The target was VHS1022 protein: MFNVQIINARNLAKKGANLVSTAQINNANRETLESVVKLADRAQELYAIVKESEGGEIPANIKSFIRNADNLRKDYSARAIDPAYSRPERATFETLGNDLSVIVRLAAEIK

The starting antibody Fv, numbered sequentially along each chain: VH: EVQLVESGGGLVKPGGSLKLSCAASGFYFDLFEMSWVRQSPEKRLEWVAEVNKDGSEKYYPDTLTGRFTISRDNAKNTLYLEMTSLRSEDTAMYYCASEKPGLNYWGQGTLVTVSA VL: DIVMTQSPSSLAVSVGEKVTMSCRSSQSLESKRLPGPALAWFQQKPGQSPKMLIYWGDTRASGVPDRFTGSGSGTDFTLTISSVQAEDLAVYYCKQTFYPQTFGGGTKLEIK

Modelled complex:
């Protein structure tokens, strides 16, 4: 049913907003916060597109979203074990990387 | 720790002017839209103004347009509200706030009293 | 402007009780862009500034306990506290987030 696409896109937008909150609460650096804010904005834009299409064809920008989210996930997963970062910084990257794993899977499930 | 600290409130006569400031710290100020919200003595909340991240777009309710001006200085991490032609109904606690979906910070407020 | 009407204006309950409060808008808050209604709930404890609890009608802000639930659509919205705690003593406001933003008049929650 096409309502499932809309529901999944809505949940993706909510997960994006949560990612920003997590980054800010954990004192992520500017680069990190800018990256997660941009991703969250894209998730909200994706929802608007999916809602206007009434669950029709999946727009090409979903593939771009997934690629961008997975690139951030890989980057933060690598930073989470990089001894050049402090213990609090590594914990923040681990948390964000885990959240991004959920985001990537949720986005892949849109249809 | 995120802090928003308002200042510049005080007692002013009707017709007067006042400029409020809000000093921000603990977050990257220029990544957030900022707003002013006031709370009357009767505890009613009223949105007063909003400004986008770079200060280029400013929004007000129709009743305040022309009397109030919001602005920001991102180099100083400071939000401003310039108020003119003040009236007794402008008496309120003025809060600055930063807003993102799910992420909302408010200061403790600065009191403006407009009284003859 | 969209008028927001909250009810009841006040209520008092004992710790552990369920509380439901209402927010009605003069126009639909359904959005073409937002992933939920343009409706947020705020808590203001005595002597404090407001704090966001719920956004997009039903989505809890970070750090908000799961006993707080937002629901509703269109013009009729509800905030529910499933098991009230002593620290929940506050005034609760709804706000619609279209332009110009407007708040409801608040519901004062007291603990017996």

All structures and binding effects here were computed, not measured.

Round 1 tested light P37Q in CDR-L1, where the proline had no lasting contact with the target. The modelled interface improved, and this variant became the reference. The glutamine also stayed clear of the target, but light E30 gained a salt bridge to target K51, and heavy Y28 reached target L33. Removing a rigid proline may have let the loop settle differently.

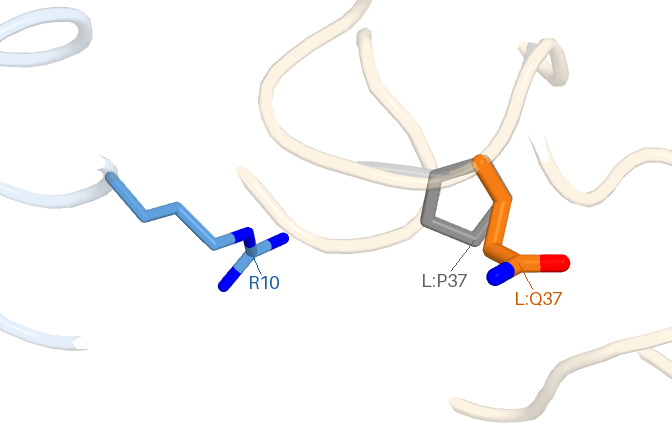
Light P37Q near target R10, with the old side chain gray, the new one orange and target residues blue. In every panel, a dashed line is a polar contact in that particular model; the text goes by what most predictions agree on, which may be fewer bonds.

Round 2 combined light R33F + G36S + T59G. In CDR-L1, R33 had grazed target Q44, Y47 and A48, and G36 target R10 and Y47; T59 in CDR-L2 had rested against target K14. The modelled interaction got much weaker. Light G59 lost that contact and light D58 its salt bridge to target R10, although light Y55 and W56 gained contacts with target N18 and Q44, respectively. No single mutation could be blamed.

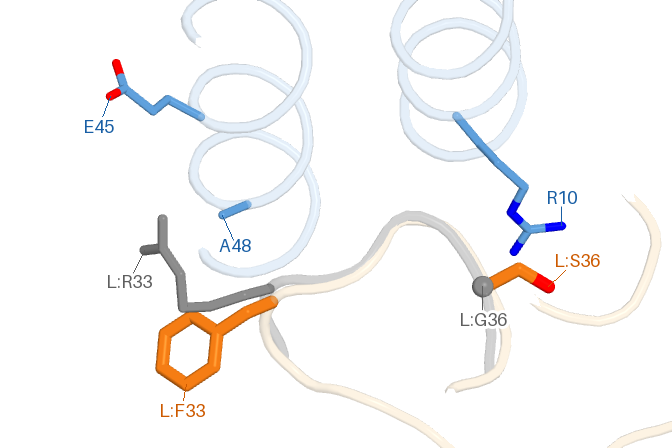
Light R33F and G36S with target R10, E45 and A48.

Round 3 tried light S31D, at a CDR-L1 serine with a backbone hydrogen bond to target K51. The variant was predicted to bind more weakly. The aspartate only brushed the lysine, and the hydrogen bond was gone. An extra charge beside light E30 may have disturbed the loop.

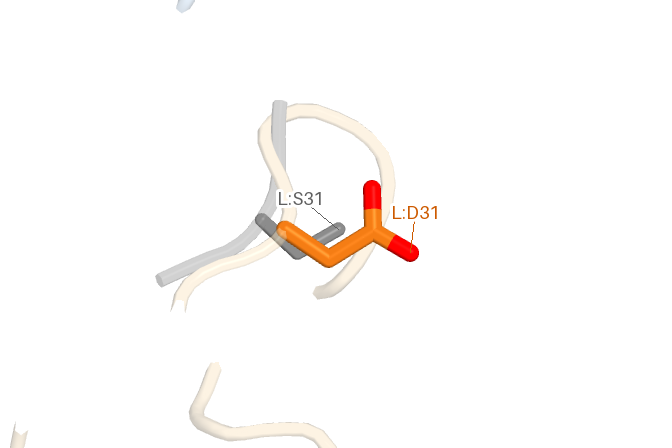
Light S31D, with no target residue near enough to draw.

Round 4 made heavy D30P + light E30A + light D58F. These acids had formed salt bridges to target R30, K51 and the R10/K14 pair, respectively. The modelled interface deteriorated sharply, and the antibody could not be placed reliably. Losing so much charge pairing at once was a plausible cause.

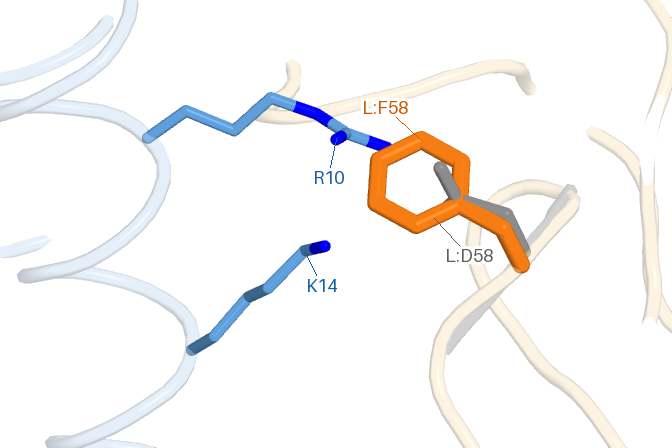
Light D58F, laid onto the reference pose, with target R10 and K14.

Round 5 introduced light S31T + L34F + W56M. S31 had hydrogen-bonded to target K51, L34 had skimmed target Q44 and Y47, and W56 in CDR-L2 had covered target A13, K14 and A17. This variant was far inferior by the score, with no dependable binding geometry. The tryptophan's broad face may have been missed, but that mutation was not isolated.

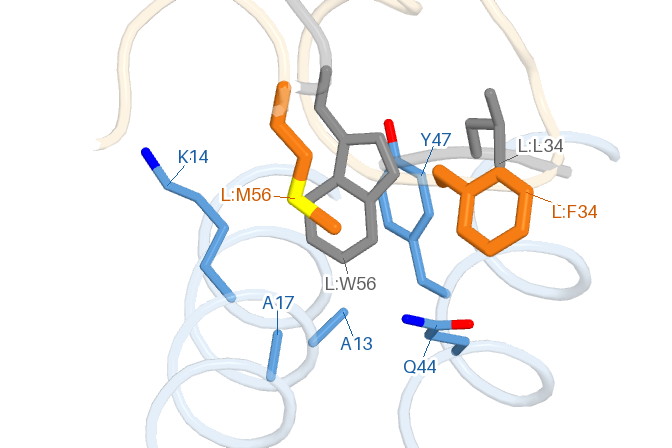
Light W56M and L34F with target A13, K14, A17, Q44 and Y47.

Round 6 tested heavy D30L alone, replacing the CDR-H1 aspartate paired with target R30. Predicted binding became much weaker. Leucine made only glancing contact with the arginine, and a backbone hydrogen bond gained between heavy G102 and target S21 did not compensate. The position probably needed its negative charge, which the proline of round 4 also lacked.

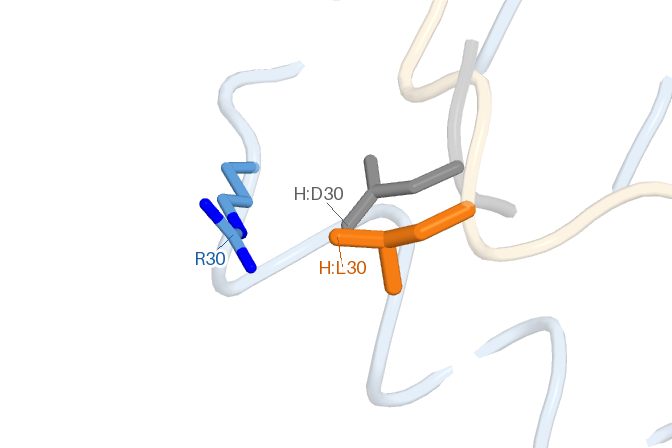
Heavy D30L beside target R30.

Round 7 joined heavy Y28N + heavy L31Y + light S31Y. In CDR-H1, Y28 had lain against target N29, R30 and L33 and hydrogen-bonded to the backbone of that arginine, while L31 had met target L33 and E34. Light S31 had bonded to target K51. The modelled interaction weakened greatly, leaving the pose uncertain. Removing one ring and adding others where smaller residues had fitted may have spoiled the shape match.

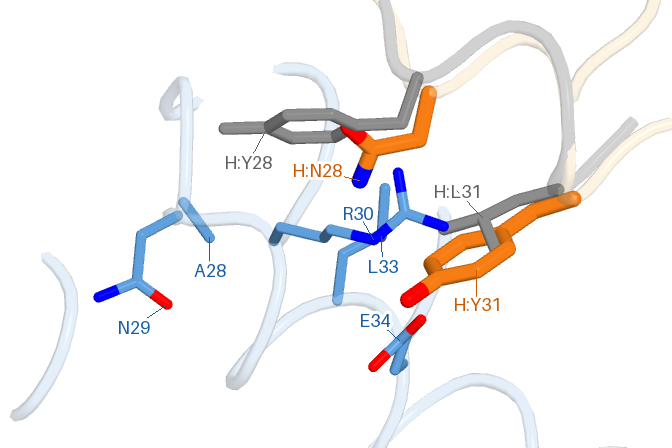
Heavy Y28N and L31Y, laid onto the reference pose, with target A28, N29, R30, L33 and E34.

Round 8 made heavy Y105F in CDR-H3, where the tyrosine had lightly touched target Q24. The modelled interface was about as good as before, so the reference stayed. Phenylalanine sat more firmly against the glutamine, and the hydroxyl appeared dispensable.

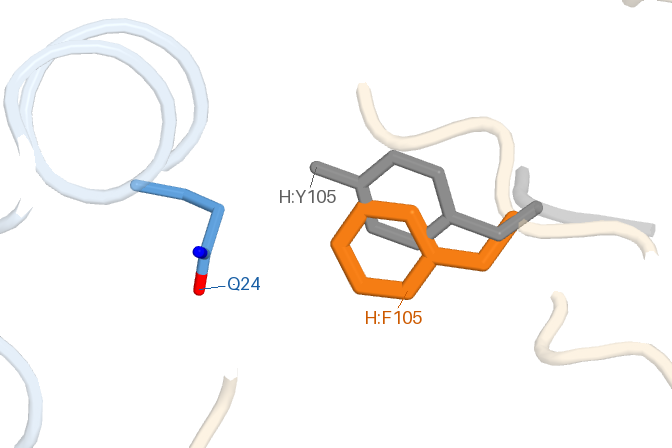
Heavy Y105F beside target Q24.

Round 9 tried light L34Q, at the CDR-L1 leucine on the fringe of target Q44 and Y47. The variant was predicted to bind more tightly and became the reference. Glutamine touched those residues just as lightly, but the loop's backbone hydrogen bonds changed: light R33 gained one to target Q44, while light S31 and P35 lost theirs to target K51 and R10. That exchange did not clearly explain the gain.

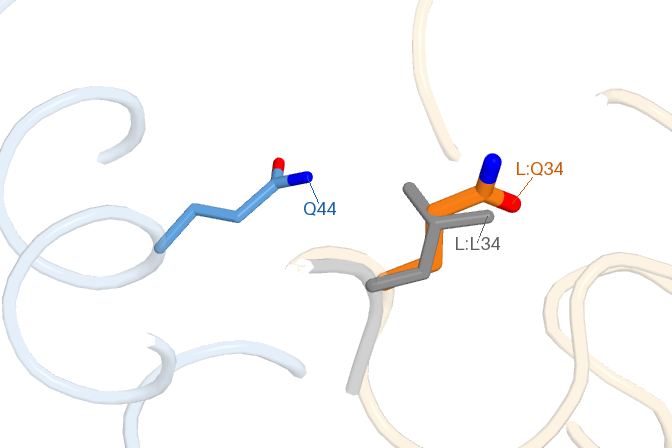
Light L34Q beside target Q44.

Round 10 tested light F98L, at a CDR-L3 residue with no persistent target contact. Predicted binding hardly moved, and the mutation was not kept. Leucine likewise stayed out of the interface, which probably explained the tolerance.

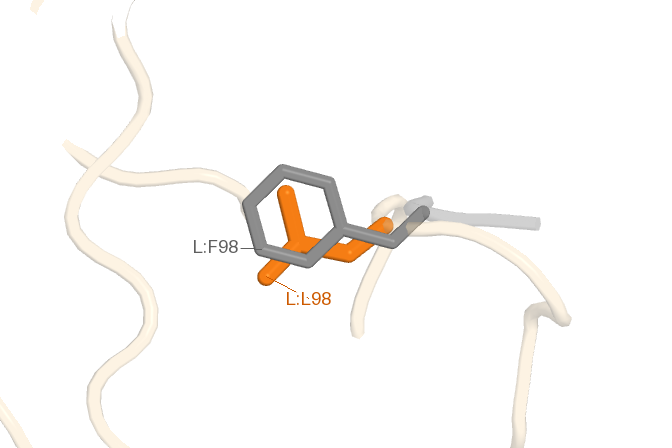
Light F98L, with no target residue within drawing range.

Round 11 combined heavy F32W + K100L + P101F. F32 in CDR-H1 had grazed target Q24. In CDR-H3, K100 had leaned on target V37, and P101 had brushed target A17, S21 and Q44. The modelled interaction got stronger, and all three mutations entered the reference. Heavy W32 settled against target Q24, heavy L100 against target V20 and V37, and heavy F101 against target A17, V20, A40 and D41. Light P35 also regained its hydrogen bond to target R10. Better coverage of a largely nonpolar helical surface likely helped, though the credit belonged to the set.

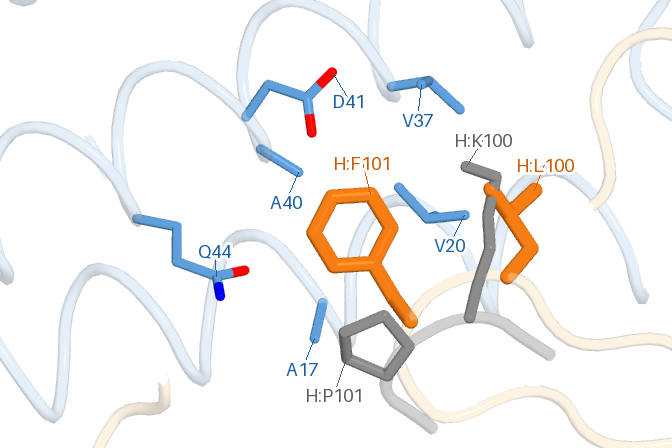
Heavy P101F and K100L with target A17, V20, V37, A40, D41 and Q44.

Round 12 made light T59N, at a CDR-L2 threonine now only loosely touching target R10 and K14. The variant was level with the reference by the score and was set aside. Asparagine lay closer against target K14, but this peripheral contact apparently added little.

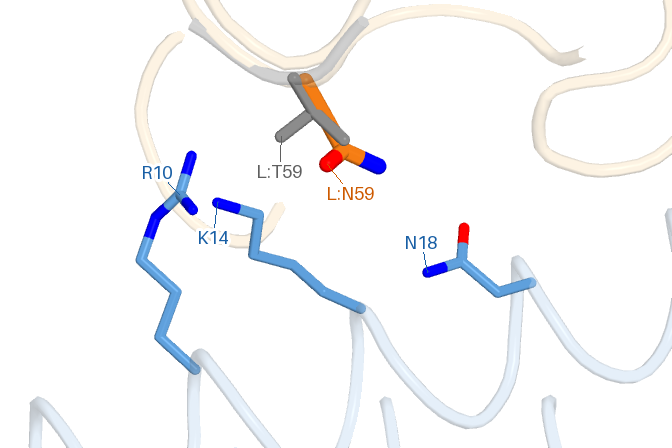
Light T59N with target R10, K14 and N18.

Round 13 tried heavy W32F + light Q34I + light F98L. The tryptophan had rested on target Q24, the glutamine had skimmed target Q44 and Y47, and the phenylalanine had lain outside the interface. Predicted binding was essentially unchanged, and the reference stood. Heavy F32 loosened the Q24 contact, while the light-chain replacements behaved like their predecessors. This hinted that round 11 owed more to its CDR-H3 mutations than to the tryptophan.

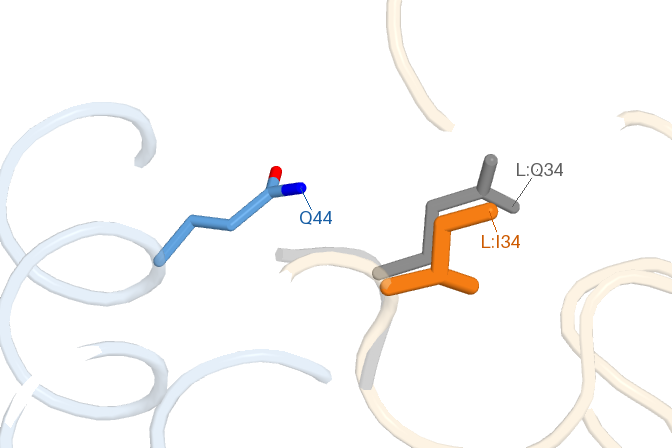
Light Q34I beside target Q44.

Round 14 introduced light R33D + Q37N + T59S. R33 had made a backbone hydrogen bond to target Q44, Q37 had no regular partner, and T59 had grazed target R10 and K14. The modelled interface neither improved nor deteriorated appreciably, and nothing was kept. Light N37 remained free, and light S59 still brushed target K14. Light D33 retained the hydrogen bond despite the charge reversal, presumably because the main chain made it.

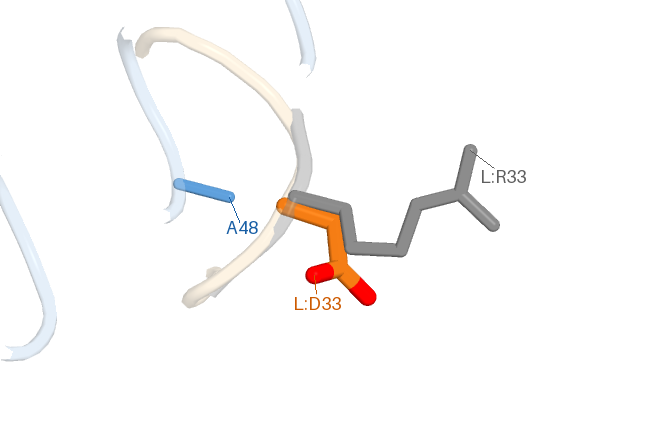
Light R33D near target A48.

Round 15 tested heavy Y105L, again at the CDR-H3 tyrosine bordering target Q24. The modelled interaction stayed about as strong, and tyrosine was retained. Leucine lost the contact altogether, which together with round 8 suggested that this position contributed little.

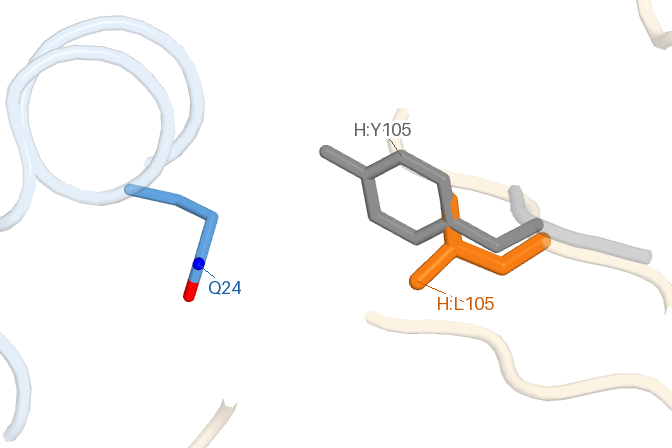
Heavy Y105L near target Q24.

Round 16 made light Q34N, shortening the side chain that skirted target Q44 and Y47. By the score it was comparable to the reference, which stayed in place. Asparagine kept those faint contacts. Light P35 lost its hydrogen bond and light D58 its salt bridge to target R10, and light W56 drew away from target A13, so these contacts may have been individually modest.

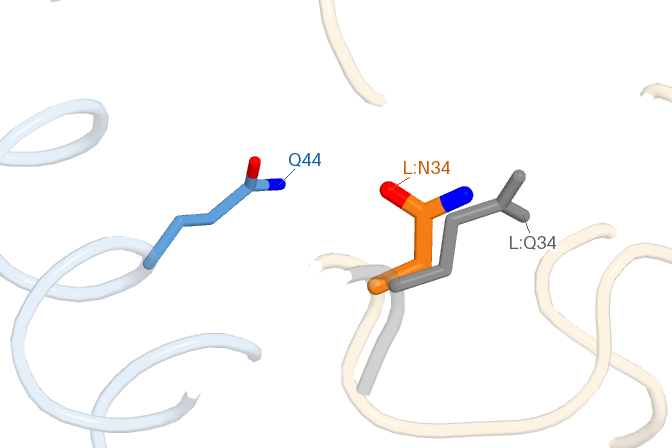
Light Q34N beside target Q44.

Round 17 tried heavy Y28F, at the CDR-H1 tyrosine that covered target N29, R30 and L33 and bonded to the arginine's backbone. The variant was predicted to bind about equally well and was not adopted. Phenylalanine preserved the packing without the hydrogen bond, suggesting that the ring mattered more than the hydroxyl. The bonds from light P35 and D58 to target R10 dropped out again.

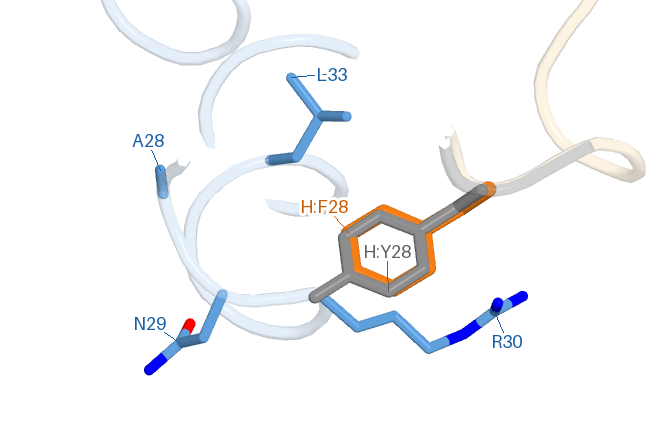
Heavy Y28F with target A28, N29, R30 and L33.

Round 18 tested heavy F101M, at the CDR-H3 ring lying over target A17, V20, A40 and D41. The modelled interface held steady, and phenylalanine stayed. Methionine covered the same residues, while light W56 replaced light P35 against target Q44. Nonpolar bulk seemed sufficient here, aromatic or not.

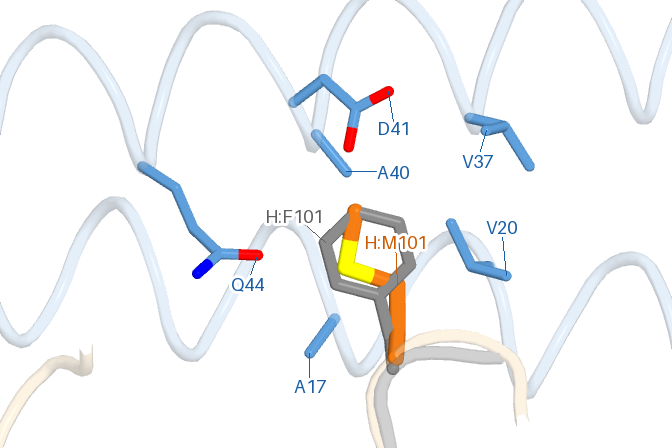
Heavy F101M with target A17, V20, V37, A40, D41 and Q44.

The best design was the reference from round 11, carrying light P37Q + L34Q and heavy F32W + K100L + P101F. It was far superior to the start by the score, with a confidently modelled interface: VH: EVQLVESGGGLVKPGGSLKLSCAASGFYFDLWEMSWVRQSPEKRLEWVAEVNKDGSEKYYPDTLTGRFTISRDNAKNTLYLEMTSLRSEDTAMYYCASELFGLNYWGQGTLVTVSA VL: DIVMTQSPSSLAVSVGEKVTMSCRSSQSLESKRQPGQALAWFQQKPGQSPKMLIYWGDTRASGVPDRFTGSGSGTDFTLTISSVQAEDLAVYYCKQTFYPQTFGGGTKLEIK

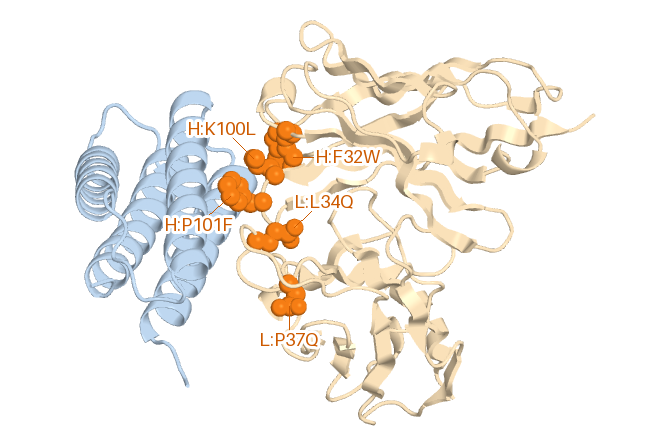
The final complex, with the target pale blue, the antibody pale orange and side chains differing from the start as orange spheres.

Overall, the predictions favored a nonpolar centre flanked by charge pairs. At the centre, leucine at heavy 100 and phenylalanine or methionine at heavy 101 covered target A17, V20, V37 and A40, beside heavy L103 on target V20, S21 and Q24. An aromatic ring at heavy 28 and leucine at heavy 31 covered the area around target L33, and light W56 covered target A13, K14 and A17.

Among the charge pairs, aspartate at heavy 30 opposite target R30 had the clearest support. Light E30, K32 and D58 paired with target K51, E52 and R10, respectively, though none was mutated alone. In CDR-L1, glutamine was favored over proline at light 37 and over leucine at light 34, where asparagine did about as well. Heavy 105 and light 59 and 98 offered little to gain.

The predictions argued against a nonpolar residue at heavy 30, aspartate at light 31, and stripping several acids at once. Replacing light W56 or heavy L31, or removing the ring at heavy 28, also looked risky, although that evidence came only from combined mutations.